A glutamate on a strand of the damage-inducible protein DinB, from Brevibacillus fluminis, lay where two loops of a nanobody met, touched by a tyrosine, a valine and an arginine. DinB was the target and the nanobody was the binder. All structures here were predicted, and every verdict on binding was computed from them rather than measured.

Target sequence: MYDFHIWANLTMLNYLQELPAGMYEQELTSVFPTISSVMPHIYVTDRCWLEIMNGTNMSEALEHSNQIKEEIAKAGIADLKELFSQSAEKYREFFATHENMDAAIVVDNPYAGVRENSYAQIVLQVVNHATYHRGNITAMLRQLGHPSTMTEYALYWYTK

Starting nanobody: QVKLEESGGGLVQAGGSLRLSCAASERLFDNYLVAWFRQAPGAEREFVAVISWKSGSTYYADSVKGRFTISRDNAKVTVYLQMNNLKREDTAVYFCAVSRGNIKVRPGLRADYWGQGTQVTVSS

In silico complex, binder last:
């Protein structure tokens, strides 16, 4: 699942890099105000969950996300590709040092309360969250009159 | 450095009740989790219950749900474990633990500070 996540996000970024000038930043009425705001949100959220898995409490991880989110939202696609690559390296390091992904942590969600989650559940949330928002991008592309691109998990099976 | 002192352990008959206390040596920050763990003779230490210091939100191990209640008193810097309908299987040393970060509950355990423990013995 996580290798799919990497492929899907990079595939979307490559596609967005080839958009007509101005379309990436064009304002529209949708879930996000611009296409350019979606992939930065995915990146910041991915980083937040990795901090939580590494032991940072959720309130602190969310604060760190808030401190950087405006800067990351302004990143160009080339910079975003590098940020996602660095994030993927850190996730792979986490996987290399945590063989039991069914291991569980207790996390204090400041909005939903204290609950137990396994590392596997958190990684599934990371993949699911990004898939949800890449779906937003495909709708926004169509709203602007541009073809979308497929980044579904089933397509990934045929890219190997 | 946070020091933790457990009290309220003792001998109790099955079906009885006991209240454990854990007093912290200094104020706890809002982002702290306070938990109870226990270790039966010949067993590994296991998670019992946890409370968020700020919100009072709680979470329990399945083996104690409905019988044990964790609570806190912010002014006294104290956490309580009310144990009702005690069973022989609840016999253990009970440890208080505090963590600024997440608490690992299985497999293995991780918390920042641990108390010395208090013995609870449930007789038949």
């Amino acid at each position: 699942m996580y290798d799919f996540h990497i492929w899907a996000n990079l595939t979307m970024l490559n596609y967005l890099q080839e958009l007509p000038a101005g379309m990436y930043e064009q304002e529209l009425t949708s879930v996000f105000p611009t296409i350019s705001s979606v992939m930065p949100h995915i990146y910041v959220t991915d980083r937040c969950w990795l901090e939580i898995m590494n032991g940072t409490n959720m309130s602190e991880a969310l604060e760190h996300s808030n401190q950087i989110k405006e800067e990351i939202a302004k990143a160009g696609i080339a910079d975003l590709k590098e940020l996602f690559s660095q994030s993927a390296e850190k996730y792979r390091e986490f996987f290399a040092t945590h063989e039991n992904m069914d291991a569980a942590i207790v996390v204090d969600n400041p909005y939903a309360g204290v609950r137990e989650n396994s590392y596997a559940q958190i990684v599934l949330q990371v993949v699911n969250h990004a898939t949800y928002h890449r779906g937003n991008i495909t709708a926004m592309l169509r709203q602007l009159g541009h073809p979308s691109t497929m980044t579904e998990y089933a397509l990934y099976w045929y890219t190997k | 450095q946070v020091k933790l002192e457990e009290s309220g352990g003792g001998l109790v008959q099955a079906g009885g009740s006991l209240r454990l206390s854990c007093a912290a040596s200094e104020r706890l920050f809002d982002n702290y989790l306070v938990a109870w763990f226990r270790q039966a003779p010949g067993a590994e230490r296991e998670f019992v219950a946890v409370i968020s210091w700020k919100s009072g939100s709680t979470y329990y191990a399945d083996s104690v749900k409905g019988r044990f209640t964790i609570s806190r008193d912010n002014a006294k810097v104290t956490v309580y474990l009310q144990m009702n309908n005690l069973k022989r299987e609840d016999t253990a040393v009970y440890f208080c633990a505090v963590s600024r970060g997440n608490i690992k509950v299985r497999p293995g355990l991780r918390a920042d500070y641990w108390g010395q423990g208090t013995q609870v013995t449930v007789s038949s």

Numbering runs sequentially along each chain, with no antibody scheme. The glutamate was target E116. Beside it, the binder's CDR3 made backbone hydrogen bonds to the strand bearing target A104 and V106, while CDR1 and CDR2 met target D108. Each step mutated the reference, the best design so far, which was initially the starting nanobody.

The first step was R106A in CDR3. Binder R106 had formed a salt bridge with target E116, and both packed on target A104 and shared a backbone hydrogen bond with it. Engineered into the reference, the mutation was predicted to loosen binding greatly. No reliable pose emerged. Alanine can keep a backbone bond but carries no charge, so the salt bridge was probably the costly loss.

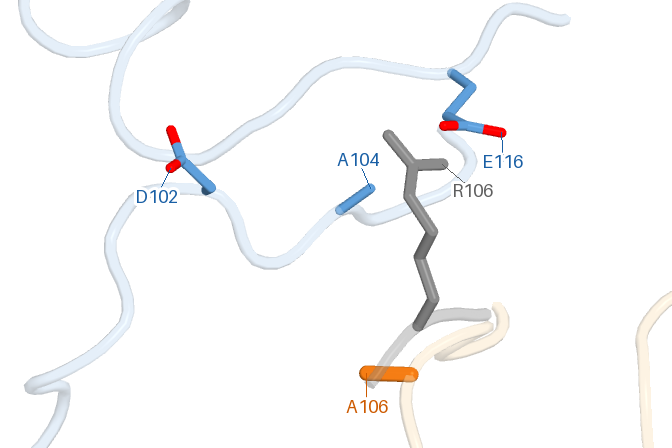
R106A laid onto the earlier pose, with the old side chain gray, the new one orange, and target D102, A104 and E116 blue. The close-ups each come from a single predicted structure, whose polar contacts are dashed; the discussion ignores those that don't recur across predictions.

V50N changed a CDR2 valine that had rested on target V106. The variant was predicted to perform far worse than the reference, and it could not be placed with confidence. A polar amide was likely a poor partner for the target's hydrophobic valine.

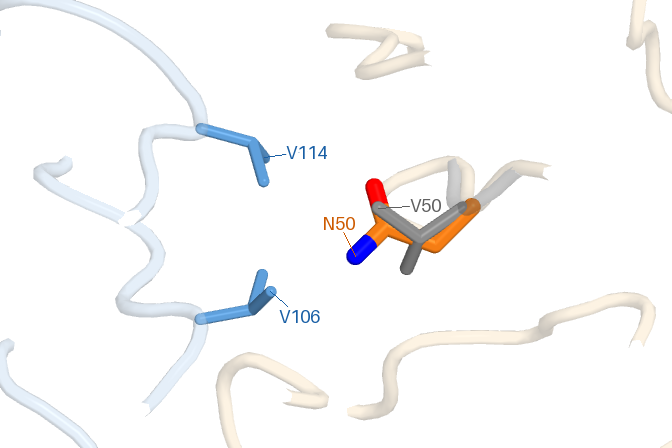
V50N laid onto the earlier pose, near target V106 and V114.

The next step paired Y59P with R110K. In CDR2, Y59 had lain along target V114, R115 and E116, hydrogen-bonding to the glutamate, while R110 in CDR3 had only grazed target G55. In the prediction, the pair badly underperformed the reference, and its pose was uncertain. Proline removes the ring and hydroxyl and constrains the backbone, making it the likelier cause, though neither mutation was tried alone.

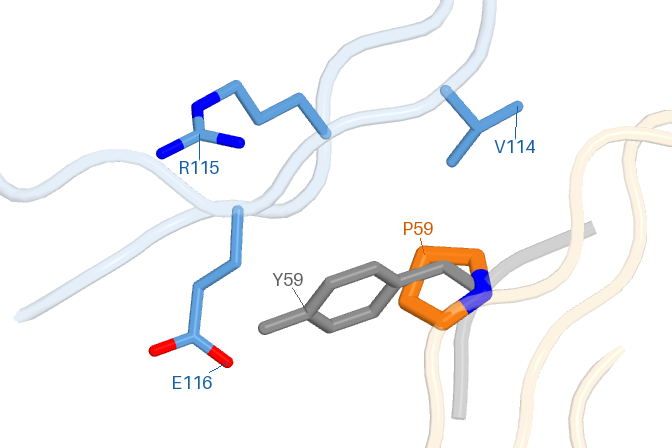
Y59P with target V114, R115 and E116.

P107L and R110E both fell in CDR3, where the proline had packed on target A103 and the arginine had brushed target G55. Together they loosened predicted binding sharply. No dependable pose was found, so the bulkier leucine, the reversed charge or both could have been responsible.

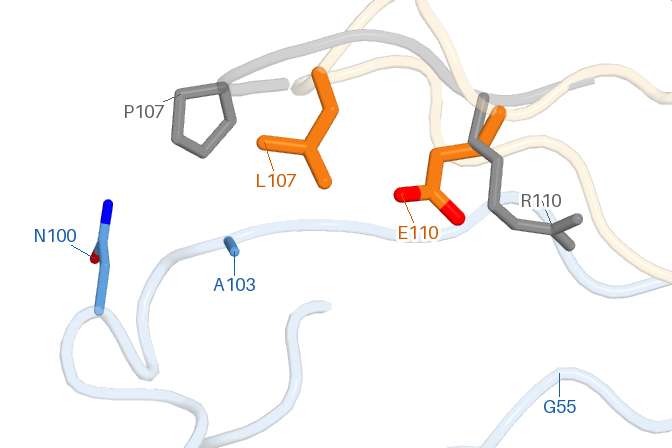
P107L and R110E laid onto the earlier pose, near target G55, N100 and A103.

L33R and S52T altered two partners of target D108: L33 in CDR1 had packed against it, and S52 in CDR2 had hydrogen-bonded to it. This variant's computed performance fell far below the reference, with no settled binding geometry. An arginine beside an aspartate looks attractive, but perhaps there was too little room for it, or for threonine's extra methyl group.

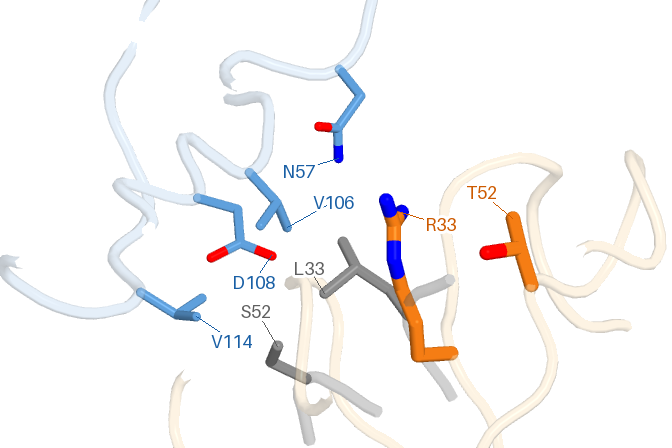
L33R and S52T with target N57, V106, D108 and V114.

L33F changed only the leucine that had leaned on target D108. It underperformed the reference by a wide predicted margin and gave no trustworthy pose. Phenylalanine is also hydrophobic, which suggested that size and shape mattered here, as they may have for arginine.

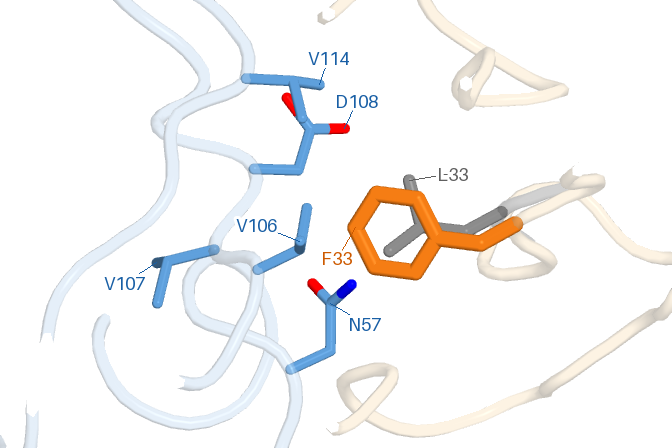
L33F with target N57, V106, V107, D108 and V114.

R106P returned to the binder arginine that had engaged target A104 and E116. Built into the reference, it was predicted to weaken binding severely, and the complex was left unresolved. Proline lacks both a positive charge and a backbone NH, so it may have disturbed the strand pairing as well as removing the salt bridge.

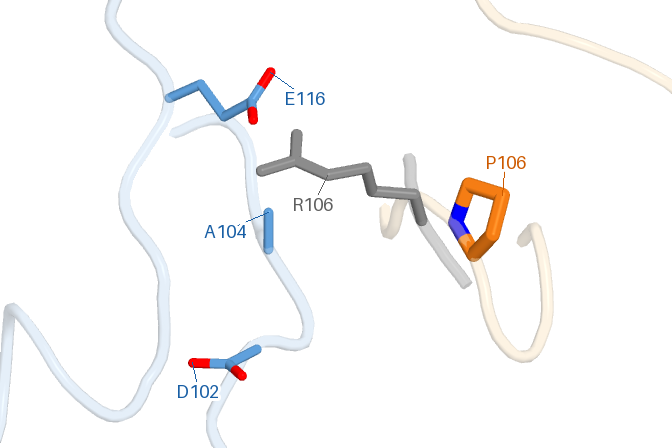
R106P laid onto the earlier pose, beside target D102, A104 and E116.

R106F put an aromatic ring in place of the same partner of target A104 and E116. The modelled variant performed far worse than the reference, again without a credible pose. Bulk apparently could not stand in for a positive charge facing the glutamate.

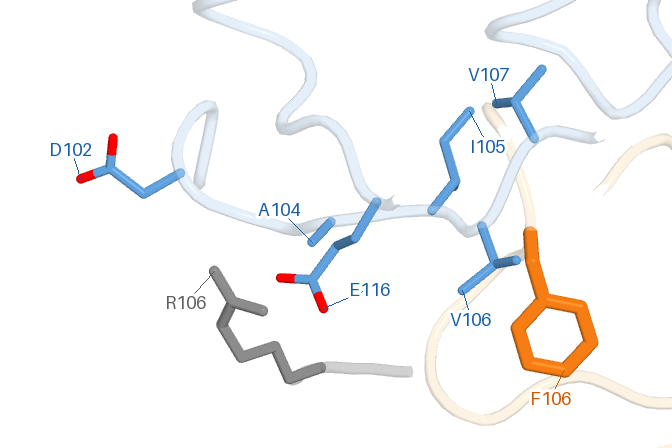
R106F laid onto the earlier pose, with target D102, A104, I105, V106, V107 and E116.

S52K and S57W enlarged two CDR2 serines. S52 had bonded to target D108, and S57 had packed on target G113 and V114 while hydrogen-bonding to the V114 backbone. The pair was computed to fall far short of the reference, and its placement was unreliable. Crowding at either position could have outweighed any attraction between lysine and aspartate.

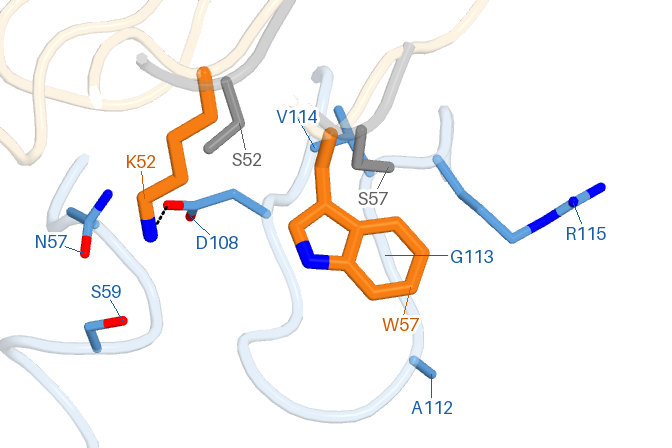
S52K and S57W with target residues including D108, G113 and V114.

T58A trimmed a CDR2 threonine that had only skimmed target V114 and R115. The mutation roughly preserved predicted binding and was not adopted. Alanine skimmed the same residues, although binder S57 stopped packing on target V114. The threonine side chain seemed to contribute little.

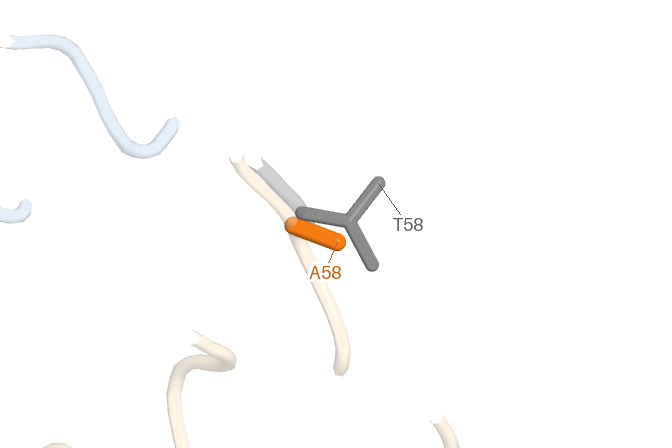
T58A, with no target residue near enough to be drawn.

V105I lengthened a CDR3 valine that had packed on target A104, V106 and E116 and shared a backbone hydrogen bond with A104. The variant was predicted to perform better than the reference and took its place. Isoleucine kept the same partners, so no new contact explained the gain; its extra carbon may simply have filled the space more snugly.

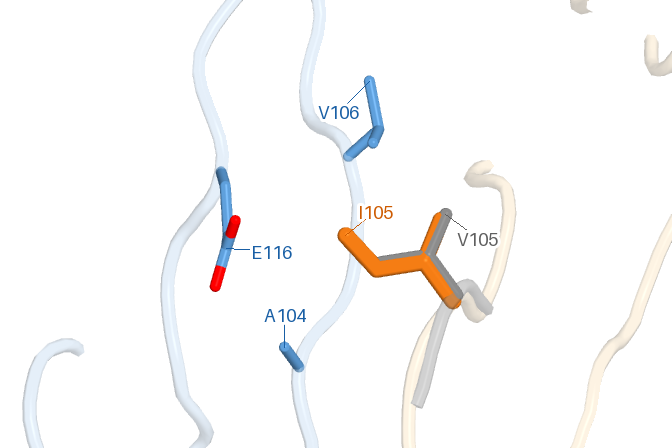
V105I with target A104, V106 and E116.

N31S and S57L were then added to the V105I design. N31 in CDR1 had lightly touched target N57 and E60, while S57 had packed on target G113 and V114 and bonded to the latter's backbone. The pair underperformed the reference in the prediction. Binder S31 made no consistent contact, and L57 packed on target A104, I105 and E116. Those different partners suggested a shifted pose, perhaps because leucine could not supply serine's hydrogen bond.

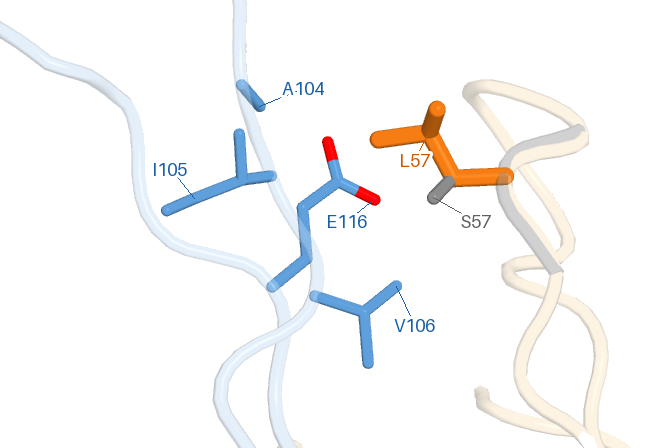
S57L with the old binder laid onto the new pose, near target A104, I105, V106 and E116.

N102T and K104R came together in CDR3. N102 had hydrogen-bonded to the backbones of target I52, G55 and T56 and packed on target I105; K104 had scarcely reached target A103, A104 and I105. The mutations tightened predicted binding, and both joined V105I in the reference. T102 gave up the I52 and T56 bonds, kept its backbone bond to G55, and packed on target G55, I105 and V107. R104 packed on target I105 and hydrogen-bonded to target Y119. Elsewhere, binder N31 and L33 gained packing on target N57 and V106 respectively, while binder R106 lost its packing on target A104. Arginine's reach and threonine's branched shape may both have helped, but their effects were not separated.

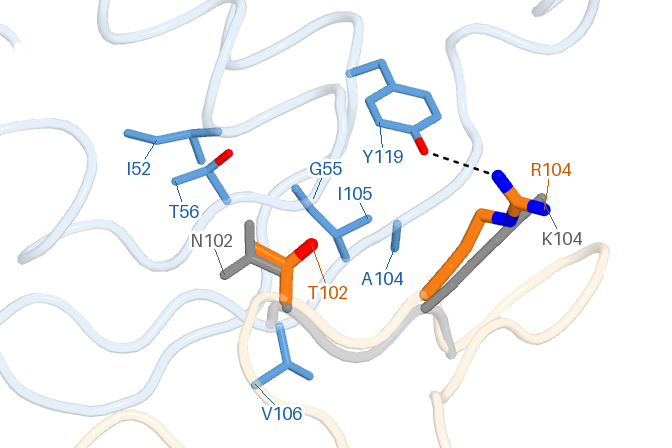
N102T and K104R with target I52, G55, T56, A104, I105, V106 and Y119.

V50S and R106Y replaced the valine that had rested on target V106 and the arginine that had bonded to target A104 and E116. The variant's modelled performance was far worse than that of the new reference. S50 made only glancing contact with target V106 and V114, and Y106 kept the backbone bond but had no salt bridge. Binder N31 and R104 also lost hydrogen bonds to target E60 and Y119, and binder T102 its packing on target G55. This fitted the earlier signs that position 50 needed a nonpolar group and position 106 a positive charge.

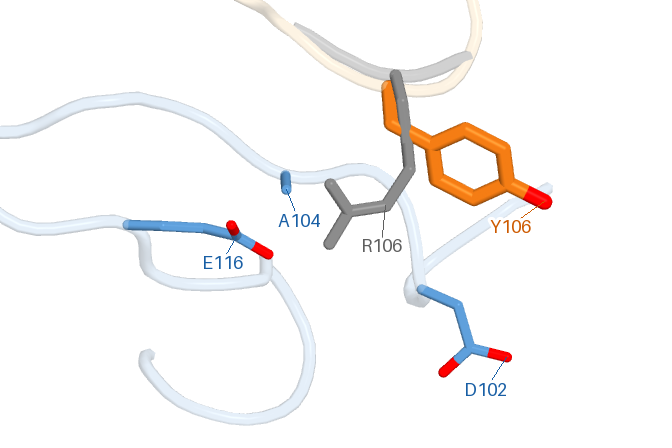
R106Y with target D102, A104 and E116.

S52F and R110Y introduced two rings. S52 had hydrogen-bonded to target D108, and R110 had hovered at the edge of target M53, G55, I105 and Y119. The pair was predicted to underperform the reference heavily. F52 packed on target V106, D108 and V114, while Y110 found no lasting partner. Some contacts appeared, including a bond from binder S55 to target D108, but binder N31 lost its hold on target N57 and E60. The ring at 52 may have nudged CDR1 away, although R110Y could have contributed.

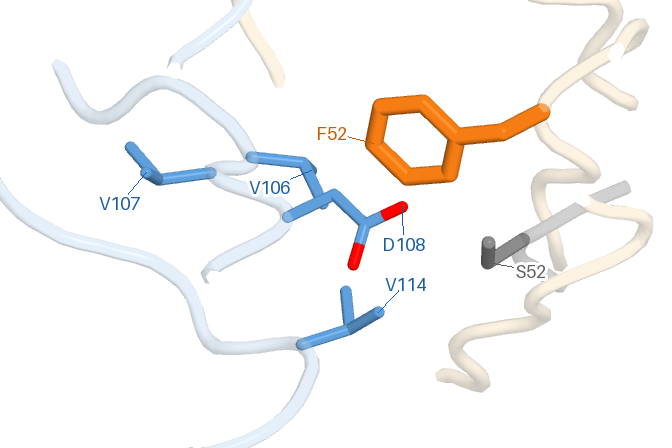
S52F with target V106, V107, D108 and V114.

P107G removed the CDR3 proline, which by then packed on target N100 and A103. Introduced into the reference, it tightened computed binding and was carried forward. Glycine hardly touched either residue, but binder R106 regained its packing on target A104, while binder T102 lost its packing on target V107. A freer backbone may have let the loop settle against the strand, something the earlier leucine would have offered less readily.

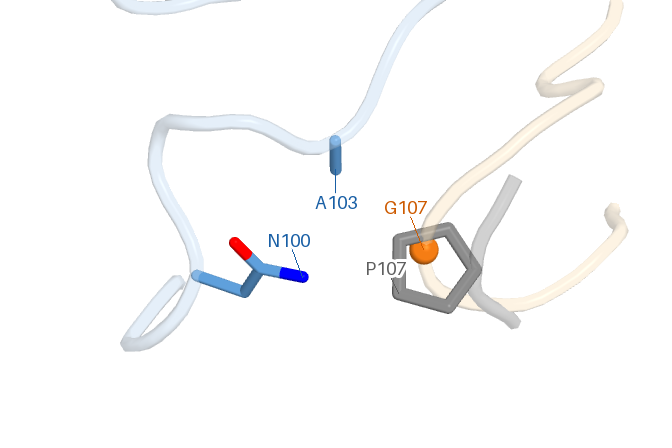
P107G with target N100 and A103.

S57W, on its own, replaced the serine that had packed on target V114 and bonded to its backbone. The variant was predicted to perform worse than the reference and was set aside. Tryptophan packed only on target G113. As with leucine, a larger surface apparently did not repay the lost hydrogen bond.

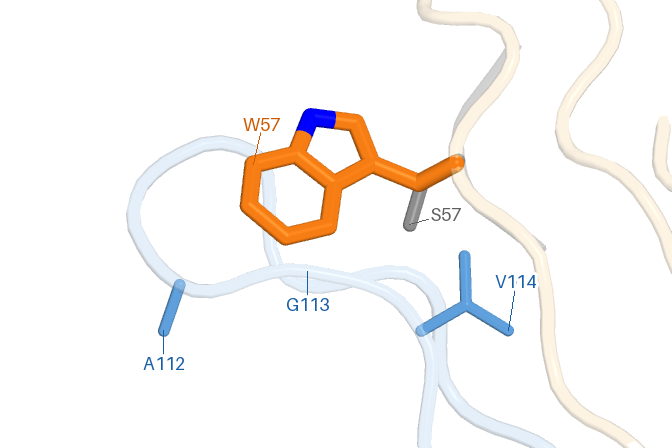
S57W with target A112, G113 and V114.

The best design overall carried N102T, K104R, V105I and P107G. It was predicted to bind far better than the starting nanobody, with a confidently modelled interface.

Final nanobody: QVKLEESGGGLVQAGGSLRLSCAASERLFDNYLVAWFRQAPGAEREFVAVISWKSGSTYYADSVKGRFTISRDNAKVTVYLQMNNLKREDTAVYFCAVSRGTIRIRGGLRADYWGQGTQVTVSS

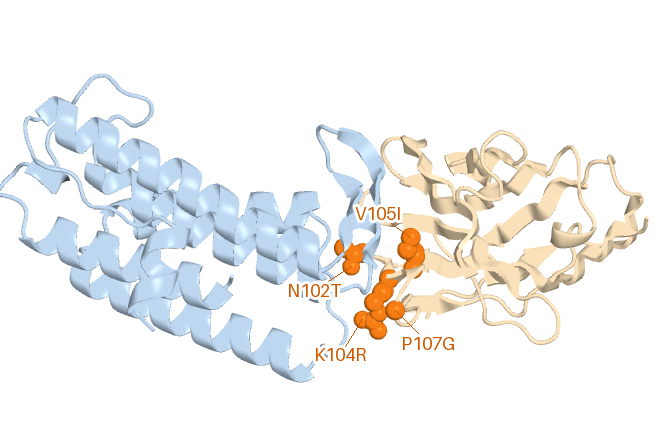
The whole final complex, with the target pale blue, the binder pale orange and the side chains that differ from the start as orange spheres.

The predictions favored a binder whose CDR3 paired with the target's backbone, through binder positions 103, 105 and 106 against target V106 and A104, and position 102 against target G55. Along that loop they preferred arginine at 106 for the salt bridge to target E116, isoleucine at 105 for packing, and a flexible glycine at 107. Threonine at 102 and arginine at 104 were favored as a pair, covering target I105 and reaching target Y119. Binder N31 and R100 completed that side with a hydrogen bond and a salt bridge to target E60.

Across CDR1 and CDR2, the predictions favored keeping the aliphatic L33 and V50 against target V106, the small hydroxyls of S52 and S57 toward target D108 and the V114 backbone, and Y59 beside target E116, although positions 52 and 59 were only changed alongside others. They argued against removing the charge at binder position 106, making position 50 polar, or putting bulky side chains at 33, 52 or 57.